# Reworking a nanobody against TonB

Our target is the energy transducer TonB from Flavobacterium.

Target sequence: MKNLFFLILLFSFQTVLSQDNESSVAAGEELIYNVTDIDVKAEFPGGMDKFYKYFMKNFVRPENRIPGKILLSFVIESDGSIKRVQVVKSDVDEAFENEAIRILKLSPKWIPAEKDGKKVRTLLFFPVNS

Starting nanobody, numbered sequentially along the chain: DVQLVESGGGLVQAGGSLGLSCAASGTISVILSAGWYRQAPGKQREMVATSYANGRTSYADSAKGRFTISRDNAKNTVYLQMNSLKPEDTAVYYCNYQILTSSDREVAYWGQGTQVTVSS

Predicted starting complex, target first:
């Protein structure tokens, strides 16, 4: 007698999220401050002029570039590292986008923003013309 | 120039809910962030919630789990749904827009404020 009961093993995924907050991708993540709410802005070592020179010096323009603008965002962490580099808006091709992302990811540590004497995370926006 | 129109404040009992809205109009290039700040009498203005152009949101600890920020980009409008309101939420609420102009300058715009009063 062959009564083969085919048991489909359903893999139960237990969500570890304690809240149904769909707008919060990184539950428990430290606050990212708005630039209007900080006391000291994050800065590249030696100032923002040095950042622009760093970016332009290291940027390798792809062949057959399309003229346009790209708007990037990134987080300066409380330790000065750059994280979460994103393209927010772009009129340029993917090769330009990838090069801009590469240069930002290679950045030396920044001087982090401060609020009430404490180092804080802040979101920066960076427009680039191709 | 950008104009902001806030609405939705008022008086509510503790445990109640209110929805705020803030519509931006005029010459708008890129909205980098839109959000809500509040100021109680004798206190410094504090961030409540901010929605960023990259899709991230941020909440003050006092707002987490009770307040929800959202945006309608087609209408250039930001919303704050406030649930489980407490007397300590009583304040004037201001919307704030950070806008990148066509000449790549960041400019902040503030609403006139709307009073929220939570009784008991």
């Amino acid at each position: 007698m062959k009564n083969l009961f085919f048991l489909i093993l359903l893999f139960s995924f237990q969500t570890v999220l304690s809240q149904d907050n769909e707008s919060s991708v990184a539950a428990g993540e430290e606050l990212i401050y708005n630039v209007t709410d900080i006391d000291v802005k994050a800065e590249f070592p030696g100032g923002m002029d040095k950042f622009y020179k760093y970016f332009m010096k290291n940027f390798v323009r792809p062949e057959n570039r399309i003229p346009g603008k790209i708007l990037l965002s990134f987080v300066i962490e409380s330790d000065g590292s750059i994280k979460r580099v994103q393209v927010v808006k772009s009129d340029v091709d993917e090769a330009f986008e990838n090069e801009a992302i590469r240069i930002l990811k290679l950045s030396p540590k920044w001087i982090p923003a401060e609020k009430d004497g404490k180092k804080v995370r802040t979101l920066l926006f960076f427009p680039v013309n191709s | 120039d950008v104009q902001l129109v806030e609405s939705g404040g008022g008086l509510v009992q503790a445990g109640g809910s209110l929805g705020l809205s803030c519509a931006a109009s005029g010459t708008i290039s890129v909205i980098l962030s839109a959000g809500w700040y509040r100021q109680a009498p004798g206190k410094q203005r504090e961030m409540v919630a901010t929605s960023y152009a990259n899709g991230r949101t941020s909440y003050a600890d006092s707002a987490k789990g009770r307040f929800t920020i959202s945006r309608d980009n087609a209408k250039n409008t930001v919303y704050l749904q406030m649930n489980s309101l407490k007397p300590e939420d009583t304040a004037v609420y201001y919307c704030n827009y950070q806008i990148l102009t066509s000449s790549d300058r960041e400019v902040a715009y503030w609403g006139q404020g709307t009073q929220v009063t939570v009784s008991s």

All the structures and binding effects we discuss are predicted by computation, and none is measured in a laboratory.

## Ser33 to His

We begin in the binder's CDR1 with Ser33 to His, which scores far below our reference, the starting design. Serine hydrogen-bonds to the target's Asn34, whereas the histidine variant cannot be placed reliably. A ring may simply be too large where a small hydroxyl fits. We keep serine.

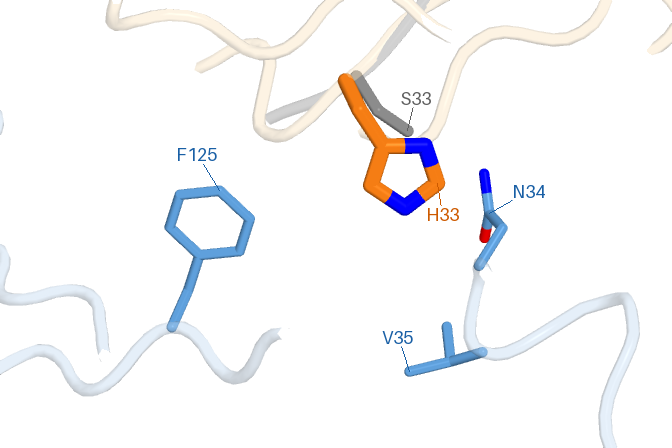
Ser33 to His is overlaid on the reference pose, with the old side chain gray, the new one orange, and target Asn34, Val35 and Phe125 blue. The close-ups each come from a single predicted structure, whose polar contacts are dashed; the description keeps to bonds found in a majority of the models.

## Val30 to Ile and Gln98 to Phe

With Val30 to Ile in CDR1 and Gln98 to Phe in CDR3, the design ranks far lower. In the reference, valine grazes TonB's Leu71 and Lys89, and glutamine rests against its Thr36. The variant has no dependable pose. Both replacements add bulk, but we cannot tell which is responsible, and neither stays.

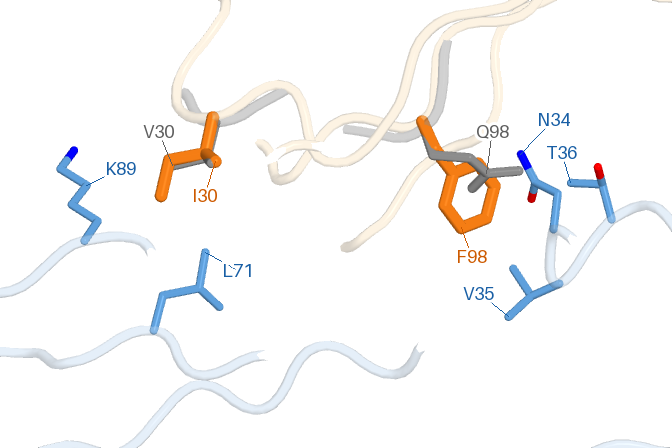
Val30 to Ile and Gln98 to Phe appear on the reference pose, near target Thr36, Leu71 and Lys89.

## Thr57 to Leu

Thr57 to Leu, in CDR2, gives a poorer predicted binder. Threonine has no consistent contact with the target, yet with leucine the binder's placement becomes uncertain. The contacts do not explain this, and the reference stands.

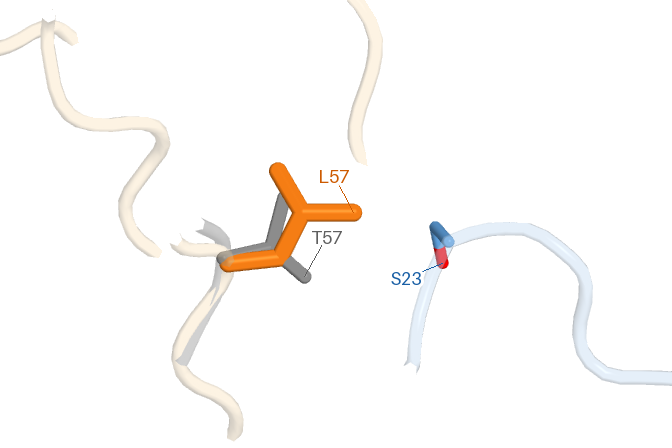
Thr57 to Leu is laid onto the reference pose, with target Ser23.

## Glu106 to Gln

With Glu106 to Gln in CDR3, the modelled interface improves greatly. Glutamate only brushes the target's Val35 and Phe125. Glutamine hydrogen-bonds to the backbone of that phenylalanine, and the pose shifts.

Notice that the side chain hardly changes size. It loses a negative charge and gains an amide that can donate a hydrogen bond, which plausibly suits it better to an exposed strand backbone. This design becomes the reference.

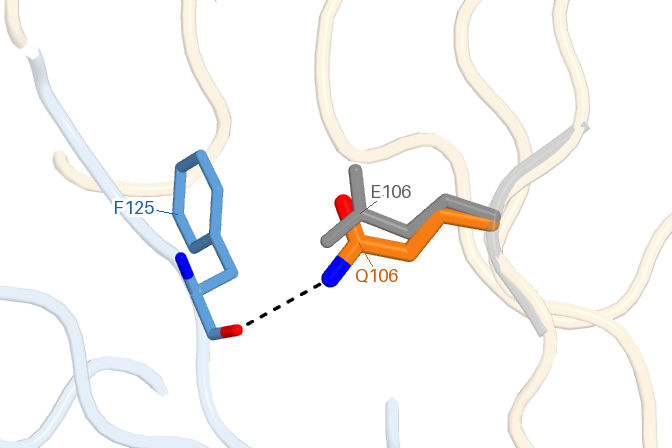
Glu106 to Gln is shown beside target Phe125, with the old binder laid onto the new pose.

## Leu100 to Ile

Leu100 to Ile, also in CDR3, is predicted to be very harmful. Leucine lies against TonB's Pro127, and with isoleucine no convincing complex emerges. These side chains are isomers, so the likely issue is shape: isoleucine branches closer to the backbone. Leucine stays.

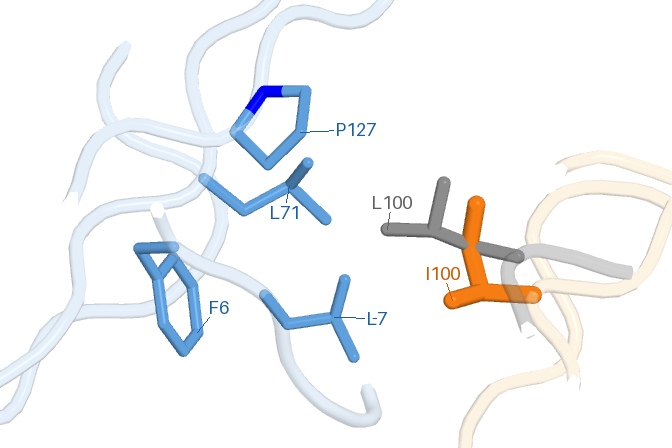
Leu100 to Ile is superimposed on the reference pose, near target Leu71 and Pro127.

## Asp104 to Ser and Ala108 to Trp

This trial pairs Asp104 to Ser with Ala108 to Trp in CDR3, and it scores far below the reference. Aspartate sits against the target's Pro127, while alanine has no regular partner. The variant's position is unresolved. Lost packing or the bulky tryptophan could be the cause, and we drop both replacements.

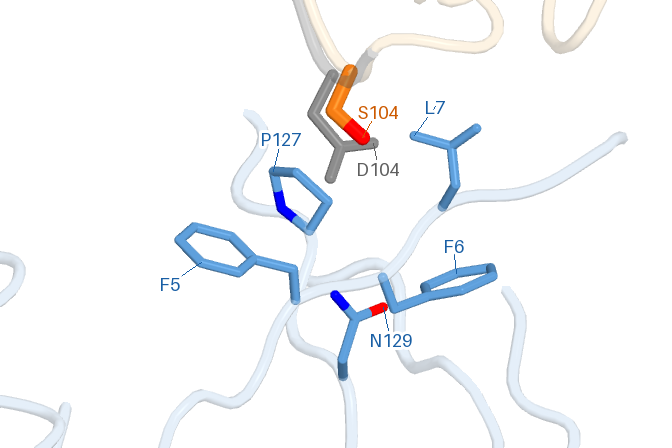
Asp104 to Ser is drawn on the reference pose, near target Pro127 and Asn129.

## Ala53 to Arg and Asn96 to His

Combining Ala53 to Arg in CDR2 with Asn96 to His in CDR3 makes a much poorer predicted binder. Alanine nestles against TonB's Phe125, and asparagine lightly touches its Thr36. Afterwards, there is no trustworthy pose to inspect. A long, charged arginine may fit badly at a small nonpolar contact, though the trial does not isolate it. Neither is kept.

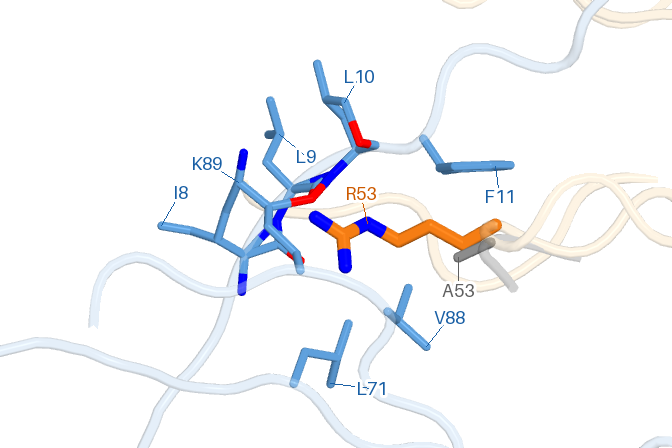
Ala53 to Arg is overlaid on the reference pose, with target residues including Leu71, Val88 and Lys89.

## Tyr52 to Phe and Thr57 to Ile

Together, Tyr52 to Phe and Thr57 to Ile in CDR2 rank higher than the reference. Removing the tyrosine hydroxyl costs a hydrogen bond to the backbone of target Asn34, but the ring still lies against Asn34, Leu123 and Phe125. Binder position 57 goes from skimming TonB's Val25 to having no steady contact.

The pose shifts, and the binder's Ser58 gains a hydrogen bond to the backbone of target Ile32, which may offset the lost one. We cannot credit either replacement alone, and both enter the reference.

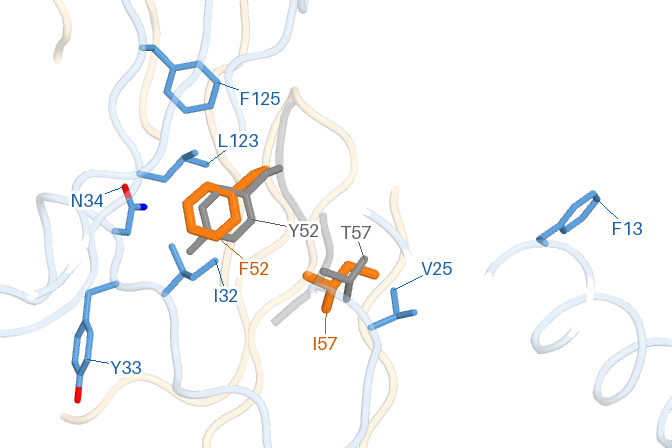
Tyr52 to Phe and Thr57 to Ile are shown with target residues including Val25, Ile32, Asn34, Leu123 and Phe125.

## Leu32 to His and Ser33 to Gly

Back in CDR1, the modelled interface deteriorates sharply with Leu32 to His and Ser33 to Gly. Leucine contacts the target's Leu71 and Phe125, and serine bonds to its Asn34. The variant finds no clear placement. It puts a polar ring at a greasy contact and removes a bonding hydroxyl, and either could hurt. We discard the pair.

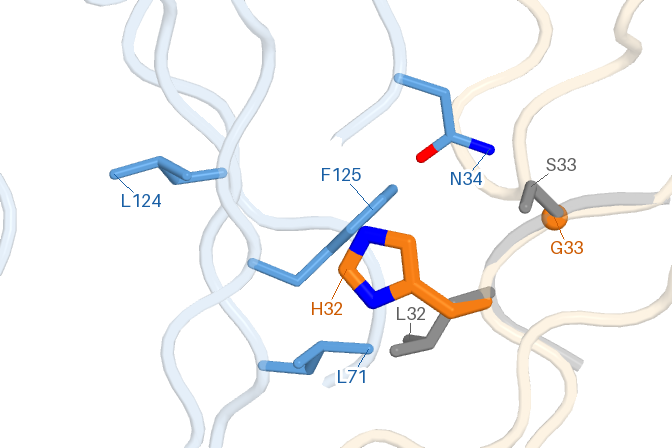
Leu32 to His and Ser33 to Gly are laid onto the reference pose, beside target Asn34, Leu71 and Phe125.

## Leu32 to Met and Asn54 to Ile

Leu32 to Met in CDR1, with Asn54 to Ile in CDR2, ranks far lower. Methionine keeps the contact with TonB's Phe125 but loses Leu71. Isoleucine leans on target Gln86 and Leu123, but cannot make asparagine's side-chain hydrogen bonds to Ser73 and Gln86.

Elsewhere, despite some new packing, the binder's Phe52 and Ala53 come off target Phe125, and its Leu100 leaves target Pro127. The lost hydrogen bonds may have held things in register, but methionine could contribute too. The reference is unchanged.

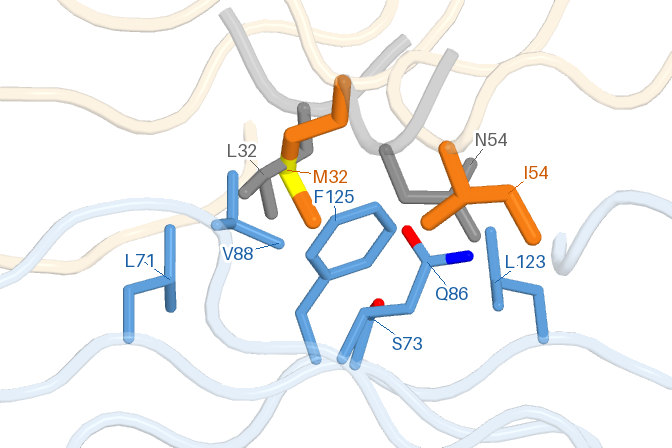
Leu32 to Met and Asn54 to Ile appear with target Leu71, Ser73, Gln86, Leu123 and Phe125.

## Leu32 to Phe and Phe52 to Ile

The pairing of Leu32 to Phe and Phe52 to Ile is predicted to be strongly harmful. In the reference, these CDR1 and CDR2 residues both meet TonB's Phe125. Moving the aromatic ring from one loop to the other leaves no reliable pose, which suggests that being hydrophobic is not enough here. We keep neither replacement.

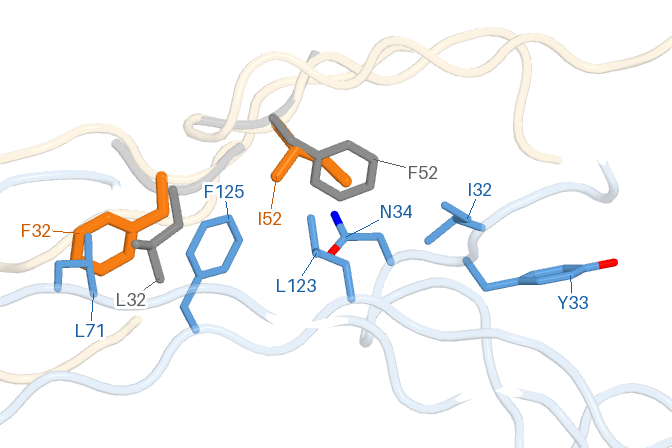
Leu32 to Phe and Phe52 to Ile are superimposed on the reference pose, near target Asn34, Leu71, Leu123 and Phe125.

## Leu32 to Val and Phe52 to Ser

At the same positions, Leu32 to Val with Phe52 to Ser scores far below the reference. The existing side chains together cover the target's Asn34, Leu71, Leu123 and Phe125. Smaller ones probably leave that surface underfilled, although the variant's pose is too uncertain to show it. Both are set aside.

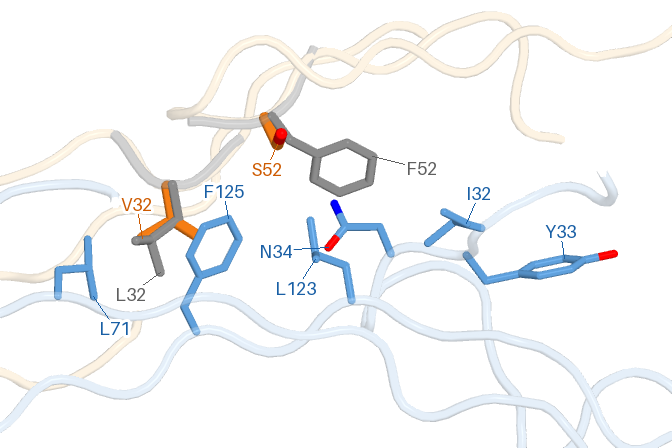
Leu32 to Val and Phe52 to Ser are drawn on the reference pose, with target Asn34, Leu71, Leu123 and Phe125.

## Arg56 to Ile and Val107 to Ile

Arg56 to Ile in CDR2 and Val107 to Ile in CDR3 yield a better predicted binder. Arginine forms a salt bridge with TonB's Glu29 and touches its Ile32, but also presses against the positively charged Arg84. Isoleucine retains just the Ile32 contact. Meanwhile, binder Asn54 gains packing against target Leu123, and binder Leu100 against target Leu71.

Relief from charge repulsion may outweigh the lost salt bridge. Position 107 has no steady target contact before or after, but we cannot exclude an indirect effect. The pair becomes part of the reference.

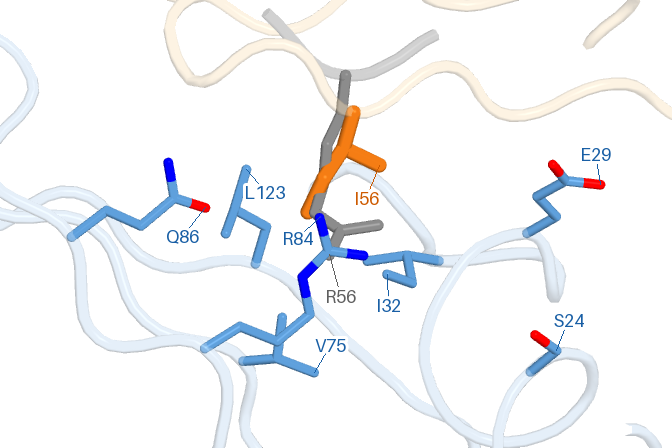
Arg56 to Ile is shown with target residues including Glu29, Ile32 and Arg84.

## Asn54 to Pro

With Asn54 to Pro in CDR2, the modelled interface deteriorates. Proline keeps a backbone hydrogen bond to the target's Gln86 and rests against Gln86, Val88 and Phe125, but the side-chain bonds to Ser73 and Gln86 disappear. Among other rearrangements, binder Tyr37 loses its bond to target Thr36, and binder Leu100 slips off target Pro127. As with isoleucine here, packing seems a poor substitute for the amide. Asparagine stays.

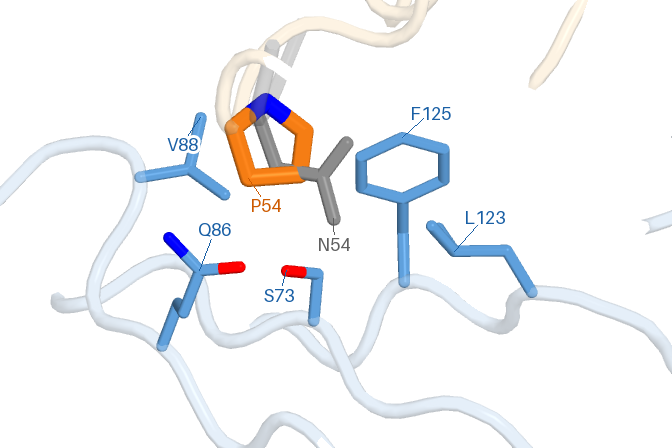
Asn54 to Pro is seen among target Ser73, Gln86, Val88, Leu123 and Phe125.

## Gln98 to Leu

Gln98 to Leu in CDR3 is predicted to be harmless, ranking about level with the reference. Either side chain only skims TonB's Asn34, Val35 and Thr36, so the amide apparently contributes little. With no clear gain, glutamine remains.

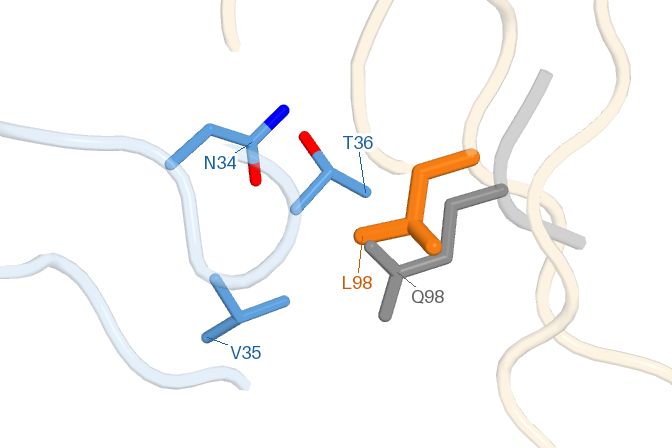
Gln98 to Leu is shown beside target Asn34, Val35 and Thr36.

## Val30 to Arg and Tyr59 to Phe

The design with Val30 to Arg in CDR1 and Tyr59 to Phe in CDR2 ranks lower. Valine scarcely reaches the target's Leu71 and Lys89, whereas arginine lies against that lysine, bringing positive charges together. Position 59 grazes target Leu31 either way. The pose shifts, and binder Leu100 loses target Pro127. Repulsion is a plausible cause, though not an isolated one, and neither replacement is carried forward.

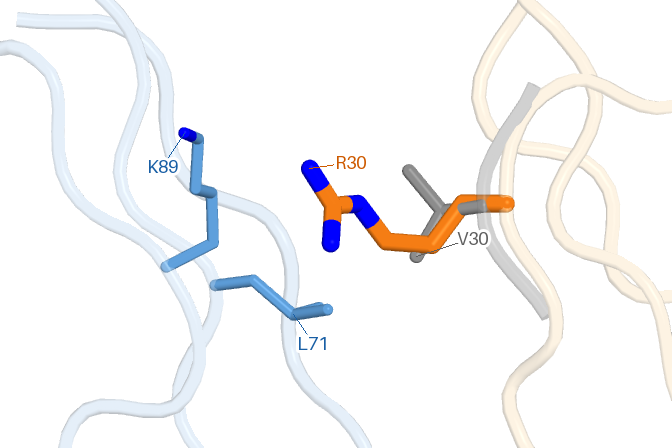
Val30 to Arg appears with target Leu71 and Lys89.

## The resulting design

The best design overall carries Tyr52 to Phe, Arg56 to Ile, Thr57 to Ile, Glu106 to Gln and Val107 to Ile. It ranks far higher than the start, and its interface is predicted with confidence.

Final sequence: DVQLVESGGGLVQAGGSLGLSCAASGTISVILSAGWYRQAPGKQREMVATSFANGIISYADSAKGRFTISRDNAKNTVYLQMNSLKPEDTAVYYCNYQILTSSDRQIAYWGQGTQVTVSS

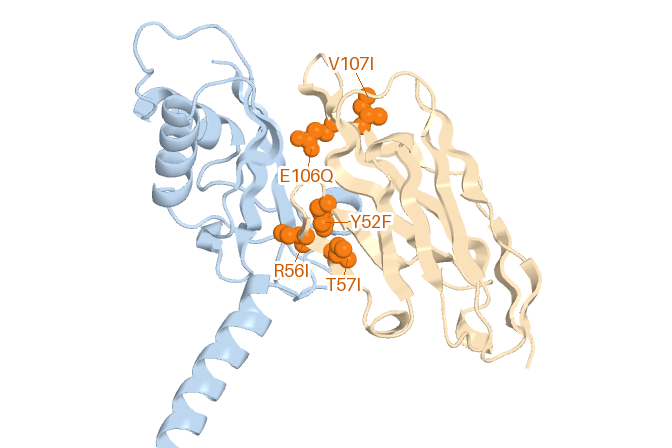
The whole final complex shows TonB in pale blue and the binder in pale orange, with side chains that differ from the start as orange spheres.

## What this target wants from a binder

The predictions favor closely fitted nonpolar side chains over TonB's strands. The binder's Leu32, Phe52 and Ala53 gather around target Phe125, while its Leu100 covers target Leu71 and Pro127.

Around that patch, they favor neutral hydrogen-bonding groups. Binder Gln106, the clearest single gain, reaches the backbone of target Phe125, and binder Asn54 engages target Ser73 and Gln86. The binder's Ser33, Tyr37 and Ser58 bond along TonB's stretch from Ile32 to Asp37. Charge has a place where it is complementary, as between binder Asp104 and target Lys69.

The predictions argue against a bulky residue at binder position 33, isoleucine at 100, and losing the amide at 54. Less directly, the paired trials discourage reshaping Leu32 and Phe52, or placing a positive charge beside the target's Arg84 or Lys89.